# A nanobody at the helix and strand of a Fis family regulator

Our starting design is a nanobody set against a Fis family transcriptional regulator from Oceanospirillales, or possibly one domain of it.

The target sequence: MNKVTAKFDSRVCKALATATEKANAISGFSHFSHQADWSNFPNSLMVSCHFQDAAQSVDSLLLEEKMAKLLQANLLKQGIKFKDIRKNIKLVTQP

The starting nanobody: EVQLVESGGGLVQAGGSLRLSCAASGRTFGLTPMGWFRQAPGKERTFVARIEWNSGNTYYADSVKGRFTISRDNAKNTVYLQMNSLKPEDTAIYYCAARIFYDSTTWSVYWGQGTQVTVSS

Here is the predicted structure of the unmutated complex.
Amino acid sequence: MNKVTAKFDSRVCKALATATEKANAISGFSHFSHQADWSNFPNSLMVSCHFQDAAQSVDSLLLEEKMAKLLQANLLKQGIKFKDIRKNIKLVTQP
Amino acid sequence: EVQLVESGGGLVQAGGSLRLSCAASGRTFGLTPMGWFRQAPGKERTFVARIEWNSGNTYYADSVKGRFTISRDNAKNTVYLQMNSLKPEDTAIYYCAARIFYDSTTWSVYWGQGTQVTVSS
């Protein structure tokens, strides 16, 4: 990984670390992970939000919006902005 | 790709009934829960009802309990909201939402475009 792509990855890691501070208050939240084609950054960035439980509450239907707002705010602090961040996130629940 | 399509909205007089439908199309690993939200003019979207796939359990906002019934046709991947004893306060755009699994662990939430329900006095 060259120095330019390492900088992109470092900025994402910093945003996710900060987002984790608030995300830890969400029941069942475990961690973030991410992947990207750095030659097509930031459009290719995909952030996975990992949860330990497969909740079927009303909170699960609103959870994506909550995560999207949290991630959008922290990625923006690192200069990373999306028109529709929901295309750059997904939620993962452990069995 | 998965799409949610609501239908059944319209204009009805107070005390009347409507039945909303939300059909999910496209390939999915599963859809649970599915539910209804509504948004009145100038207000935030609020929870109305939801139904869980495996258990069949239903949940309702206090404001609609006893008047609205959510049900699901598993074979058609469709949920229904039977709305009885409608009040002017029920006037809103009604949105269907579903948690859509792409595999056994990965999911997103999809929203329909909404269907207008207007209850006149």

Every structure and binding outcome here is a computer prediction, and none has been measured. Residues are numbered sequentially along each chain, with no antibody numbering scheme.

The nanobody's CDR3 lies along a target strand, where W107 and T105 make backbone hydrogen bonds with the target's L91 and T93. Its framework residues F37, F47 and W111 cover a helical patch formed by the target's V58, L61 and L62. From CDR1 and CDR2, T32, P33, R50 and E52 meet the stretch leading into that helix, Q56 to V58.

Every swap is in the nanobody. Each mutant is built on, and compared with, the best sequence so far, which we call the working design.

## CDR3 along the target strand

We begin with P33A/T105V, and the modelled interaction gets weaker. In the starting design, P33 rests against the target's Q56 and L61, while T105 lies against T93 and P95. Alanine takes away a rigid ring, and valine replaces a hydroxyl with a methyl. The mutant has no reliable pose, so we cannot tell which change matters.

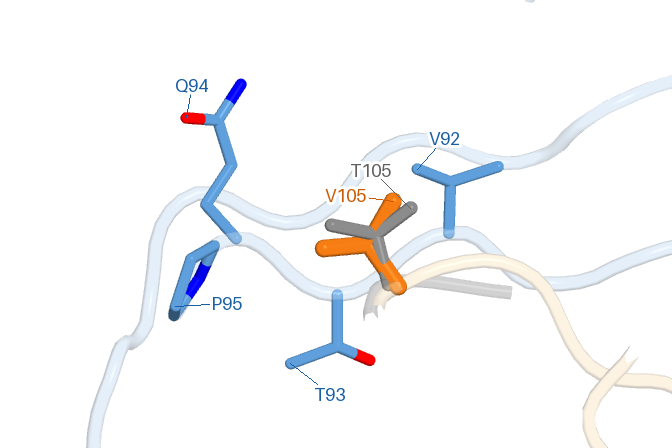
T105V beside the target's V92, T93 and P95, with the old side chain in gray, the new one in orange and target residues in blue. Each close-up shows one of several predicted models, with close polar atoms joined by dashes; the text counts only contacts that most of the models share.

T32S/W107R brings a large predicted loss. T32 normally hydrogen bonds to the target's Q56, and W107 lies against L63 and L91. This mutant cannot be placed with confidence either. Serine keeps a hydroxyl, but arginine puts a charge where an aromatic ring met leucines, which plausibly costs more.

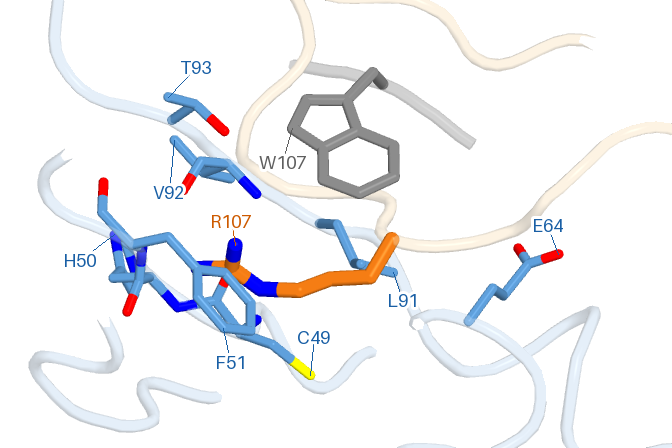
W107R laid onto the earlier design's pose, near the target's F51, E64, L91 and T93.

With T105V/S108R, computed binding goes up sharply. V105 keeps the backbone hydrogen bond to the target's T93 and now leans on V92. S108 only grazed the target's E64, whereas the longer, positive R108 forms a salt bridge with it and hydrogen bonds to the backbone of R86. That charge pairing is an attractive explanation, though the swaps arrive together. Both enter the working design.

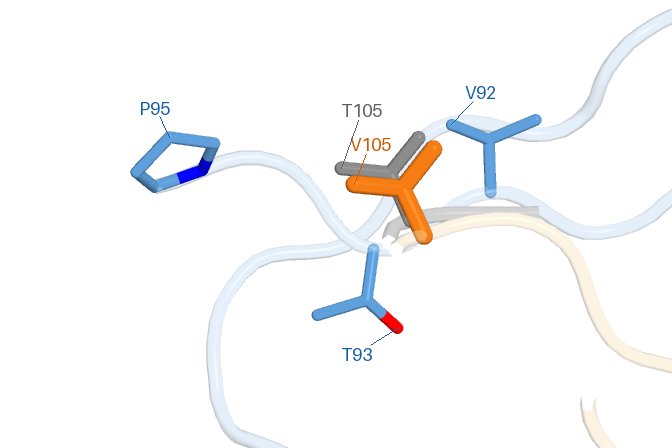
T105V with the target's V92, T93 and P95.

A98W/W107M is computed to be strongly unfavorable, and no dependable pose emerges. A98 sits at the fringe of the target's L61, where there may be little room for tryptophan. Methionine at 107 is hydrophobic, but it lacks the broad, flat ring that met the target's L63 and L91. Either swap could be responsible.

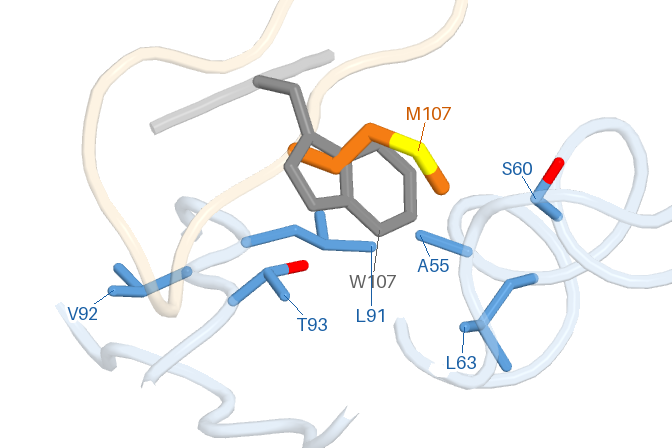
W107M laid onto the earlier design's pose, among the target's L63, L91 and T93.

## CDR1 and CDR2 at the start of the helix

For R50L/V105S, the modelled interaction gets stronger. Leucine keeps arginine's contacts with the target's S57 and V58 and adds L61, so a nonpolar side chain now faces a largely nonpolar patch. S105 gives up the contact with V92 but retains the backbone bond to T93. Elsewhere, the nanobody's V109 gains a backbone hydrogen bond to the target's R86. We carry both swaps forward.

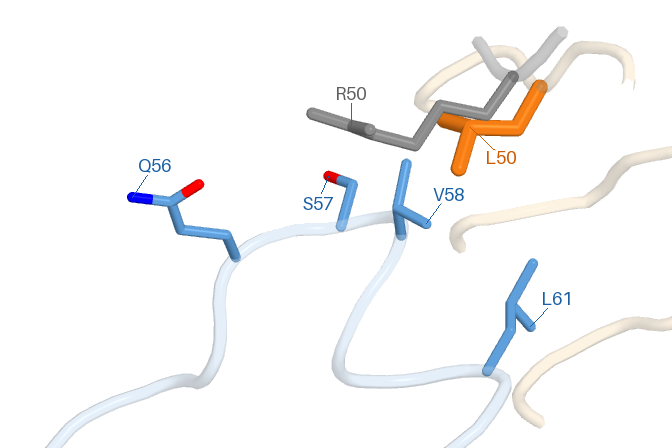
R50L facing the target's S57, V58 and L61.

Next comes P33I/L50R, a predicted loss. P33 and L50 each touch the target's S57 and L61 in the working design. Afterward, I33 touches only L61, R50 touches only V58, and the bond from V109 to R86 is gone. Thinner coverage of the helix's first turn may explain the result.

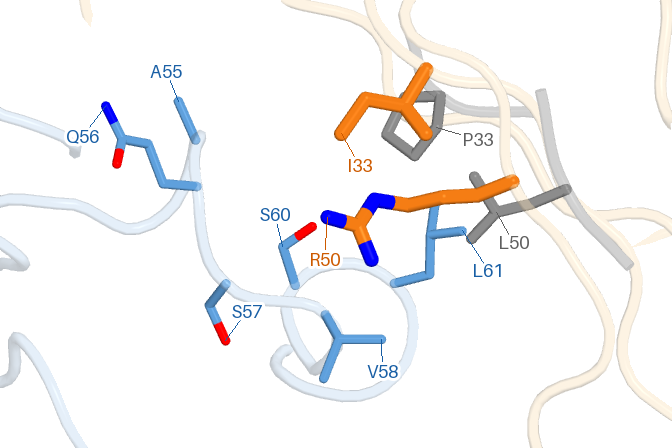
L50R and P33I around the target's S57, V58 and L61.

P33F/A98P sends computed binding far down and leaves the pose uncertain. Both positions lie near the target's L61. Phenylalanine needs much more room than the proline it replaces, while proline at 98 removes a backbone NH at the base of CDR3. Crowding and a distorted loop are both possible.

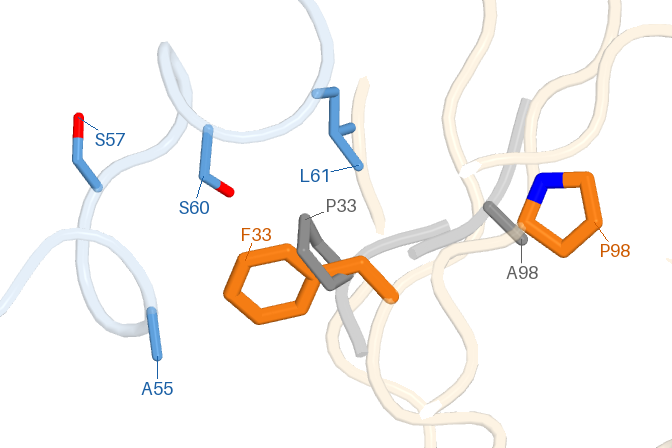
P33F and A98P near the target's S57, S60 and L61.

L50R/V109T also gives a large predicted loss. R50 hydrogen bonds to the backbone of the target's S57, but leucine's packing against S57, V58 and L61 disappears. T109 still touches L61 and keeps a backbone bond to E64, yet loses the packing on E64 and the bond to R86. The nanobody's R99 also leaves the target's S60. Both swaps add polarity beside L61, which seems a poor match.

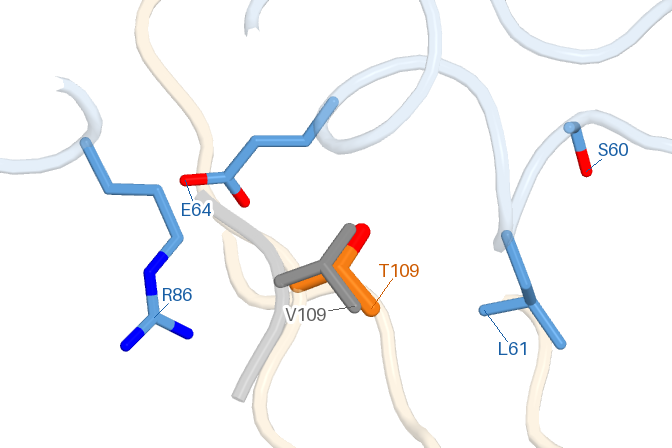
V109T with the target's L61, E64 and R86.

With L31R/L50R, the modelled interaction gets much weaker. Position 31 has no lasting contact with the target before or after. R50 touches S57 and L61 but misses V58. The nanobody's R99 gains a hydrogen bond to T93, while its P33 loses L61 and its R45 loses a salt bridge to E65. Suspicion falls on R50, although R31 could act indirectly through the shape of CDR1.

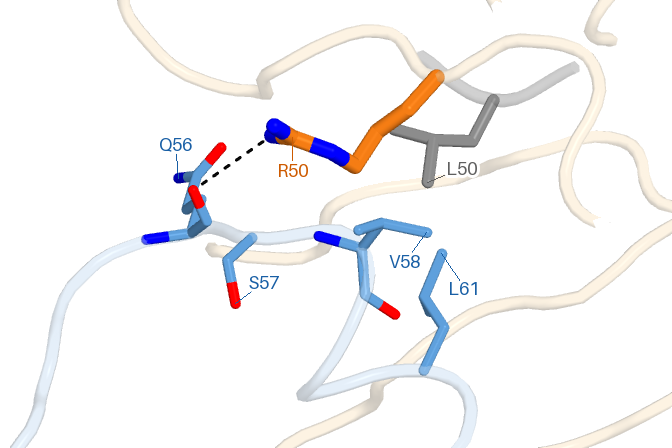
L50R beside the target's S57, V58 and L61.

L50I/T106R leaves computed binding about level. Isoleucine covers the same target residues as leucine: S57, V58 and L61. T106 rested against the target's K90, and R106 now brings a like charge close to it. Meanwhile, W107 gains contact with the target's F51, and V109 loses its bond to R86. These effects may offset one another, and the working design stays as it is.

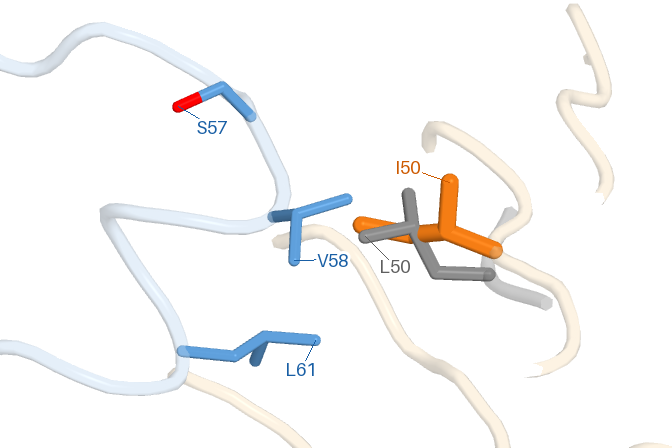
L50I against the target's S57, V58 and L61.

## CDR3 between helix and strand

P33F/R108K is computed to be highly unfavorable, with no trustworthy pose. R108 had been lying against the target's E64 and R86, forming a salt bridge with the glutamate. Lysine keeps the charge but has less reach and fewer hydrogen bond donors. However, F33 has already appeared in a large predicted loss, so we cannot blame lysine alone.

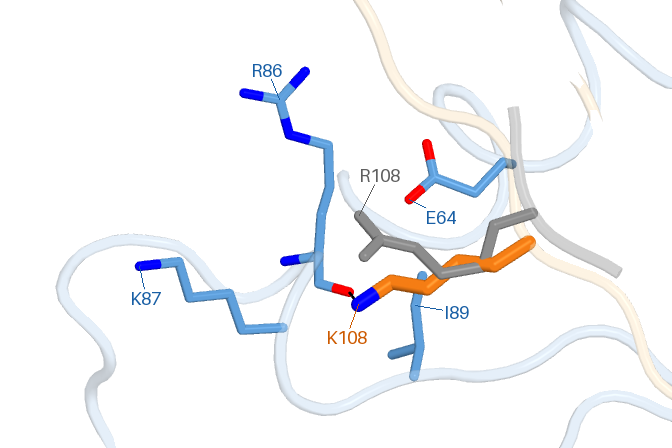
R108K near the target's E64 and R86.

Y59W/W107Q produces a steep predicted loss, and its placement is unresolved. Y59 only brushes the target's S57, and tryptophan adds bulk at that edge. Glutamine at 107 could in principle hydrogen bond to T93 as tryptophan does, but it offers little nonpolar surface to L63 and L91. We can infer that hydrogen bonding ability is probably not enough there.

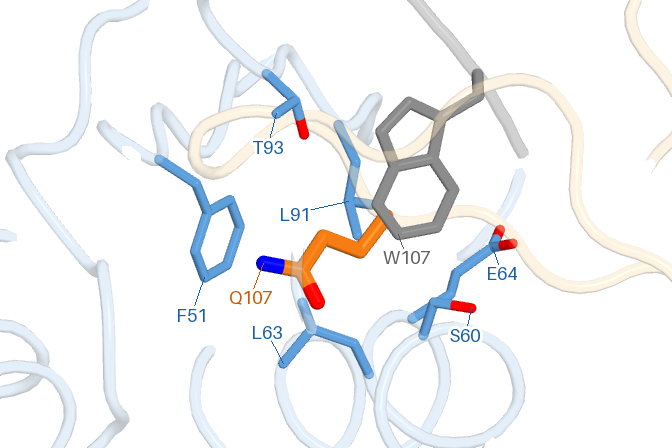
W107Q laid onto the earlier design's pose, near the target's F51, L63, L91 and T93.

With S105V/W107F, computed binding goes up. F107 gives up tryptophan's side-chain hydrogen bond to the target's T93, but keeps the backbone bond to L91 and nestles among F51, L63, L91 and T93. V105 lies against V92, T93 and P95 and adds further backbone bonding to T93.

Other nanobody residues settle in too: W53 hydrogen bonds to Q56, R99 bonds to the backbone of A54, and F101 meets T93, although V109 loses its bond to R86. The smaller ring may let CDR3 sit more snugly. Both swaps join the working design.

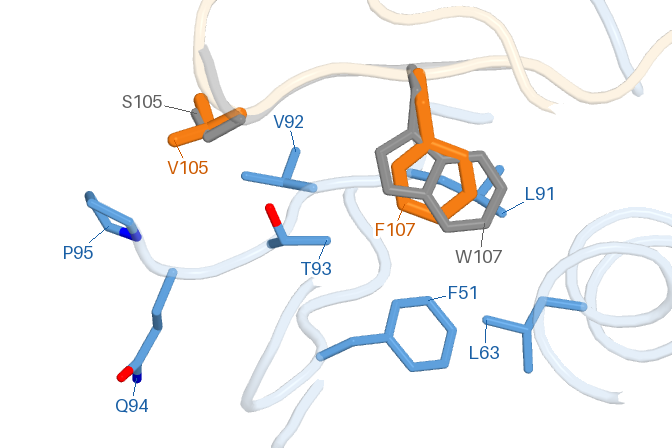
W107F and S105V along the target's F51, L63, L91, V92, T93 and P95.

F107W/V109T makes the modelled interaction weaker. Tryptophan regains its hydrogen bond to the target's T93 but loses the packing on F51 and T93. T109 hydrogen bonds to the backbone of L61 while giving up packing on E64. The nanobody also loses R99's bond to the A55 backbone, F101's contact with T93 and V105's added bond to T93. The new hydrogen bonds apparently do not repay the looser fit.

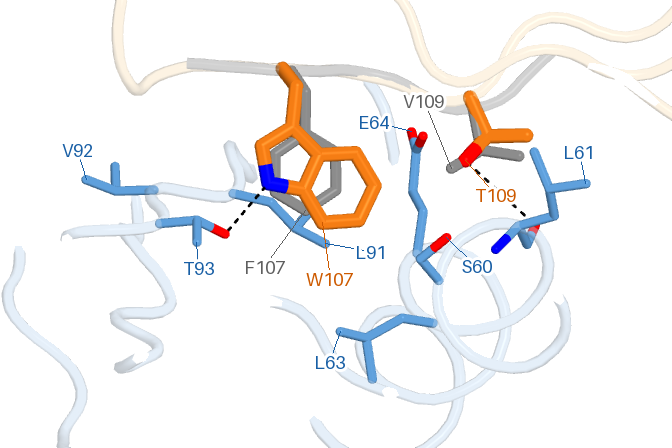
F107W and V109T with the target's L61, L63, E64, L91 and T93.

L31R/F107W is a predicted loss as well. Position 31 again makes no persistent contact. W107 touches the target's L63, L91 and V92 and bonds to T93, but misses F51. Farther away, T32 loses its packing on Q56, and P33 and A97 come off L61. Two mutants restoring tryptophan now point toward phenylalanine as the better fit, though each carries a second swap.

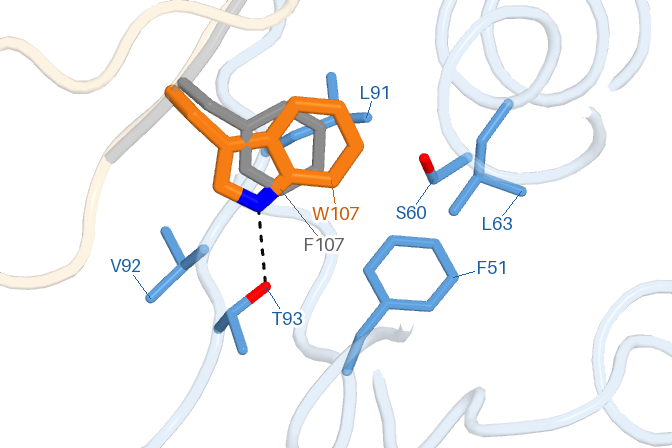
F107W among the target's F51, L63, L91 and T93.

## The loops around the central patch

For L50R/N54G, computed binding drops a long way. R50 touches the target's S57 and V58 just as leucine does in this working design, and position 54 has no stable contact in either form. V109 gains a bond to R86 while V105 loses one to T93. These contacts do not explain so large a change. Burying arginine's charge could be costly, or glycine could loosen CDR2.

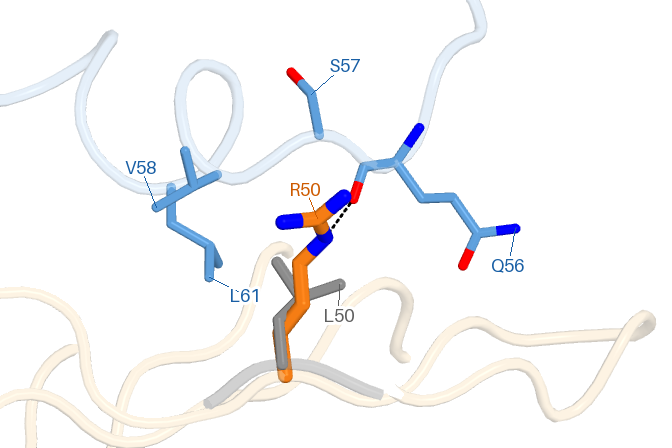
L50R next to the target's S57, V58 and L61.

F101Y/R108N is computed to be very unfavorable, and the pose becomes unreliable. Tyrosine adds a hydroxyl to a ring that rested on the target's T93. Asparagine is short and neutral, so it cannot reproduce R108's salt bridge to E64. Losing that pairing is a likely contributor, though it is not tested separately.

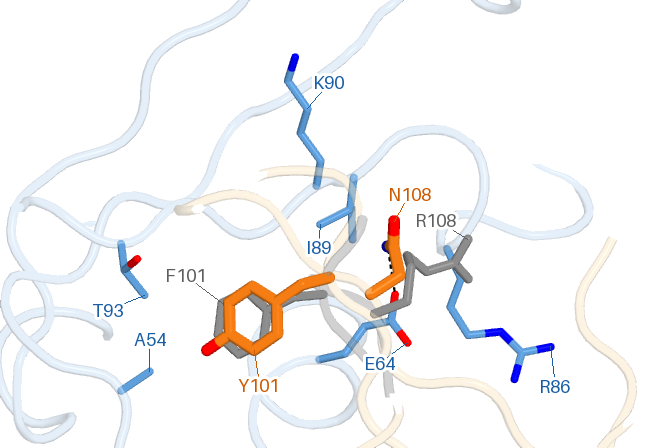
R108N and F101Y near the target's A54, E64, R86 and T93.

With A98P/F101L, the modelled interaction gets far weaker, again without a well-defined pose. Leucine removes the aromatic ring that met the target's T93, and proline constrains the backbone near L61. Both mutants containing P98 show large predicted losses, which suggests that the base of CDR3 tolerates it poorly.

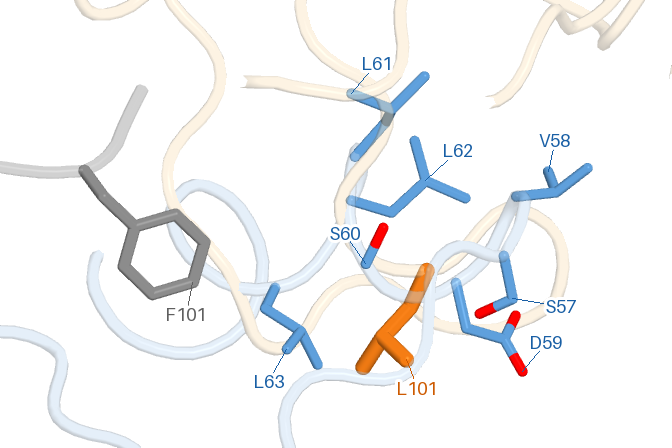
F101L laid onto the earlier design's pose, with target residues S57 to L63 drawn.

T32K/L50M gives a predicted loss. T32 packed and hydrogen bonded against the target's Q56, which lysine scarcely reaches. M50 keeps S57 and V58 and adds L61, but A97 loses L61, F107 loses F51, and V105 loses a backbone bond to T93. The missing Q56 bond is a plausible cause, though methionine may also shift the fit.

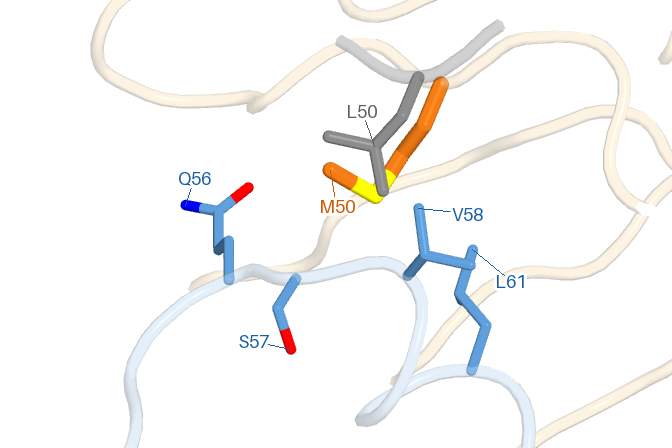
L50M against the target's S57, V58 and L61.

## The whole interface

The best design overall is the one reached with S105V/W107F. Relative to the start it carries R50L/T105V/W107F/S108R, and it shows a large predicted gain with a confidently modelled interface.

Its sequence: EVQLVESGGGLVQAGGSLRLSCAASGRTFGLTPMGWFRQAPGKERTFVALIEWNSGNTYYADSVKGRFTISRDNAKNTVYLQMNSLKPEDTAIYYCAARIFYDSVTFRVYWGQGTQVTVSS

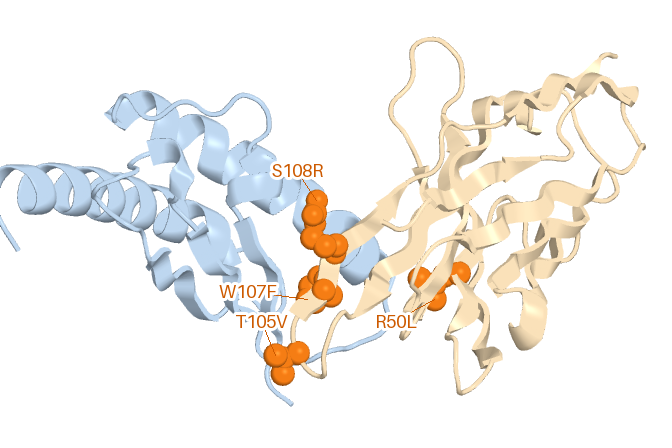
The final complex, with the target in pale blue, the nanobody in pale orange and the side chains that differ from the start as orange spheres.

So what does this target want? The predictions favor a CDR3 that pairs its backbone with the target's L91 and T93 and places an aromatic ring among F51, L63 and L91. Phenylalanine at nanobody position 107 looks best, with tryptophan workable. Position 105 accepts several small side chains, and valine packs most broadly in the final design. Arginine at 108 supplies a partner for the target's E64, as R45 does for E65.

On the helix, the predictions favor nonpolar cover for the target's V58, L61 and L62, provided by the nanobody's F37, F47, V109 and W111, with leucine or perhaps isoleucine at 50. They also favor keeping T32 and P33 beside the target's Q56, a small A98 at the base of CDR3, and F101 against T93.

The predictions disfavor arginine at 50, a nonaromatic residue at 107, threonine at 109, bulk or proline at 98, and replacing P33 or R108. Because every swap comes paired with another, the patterns that recur with different partners deserve the most trust.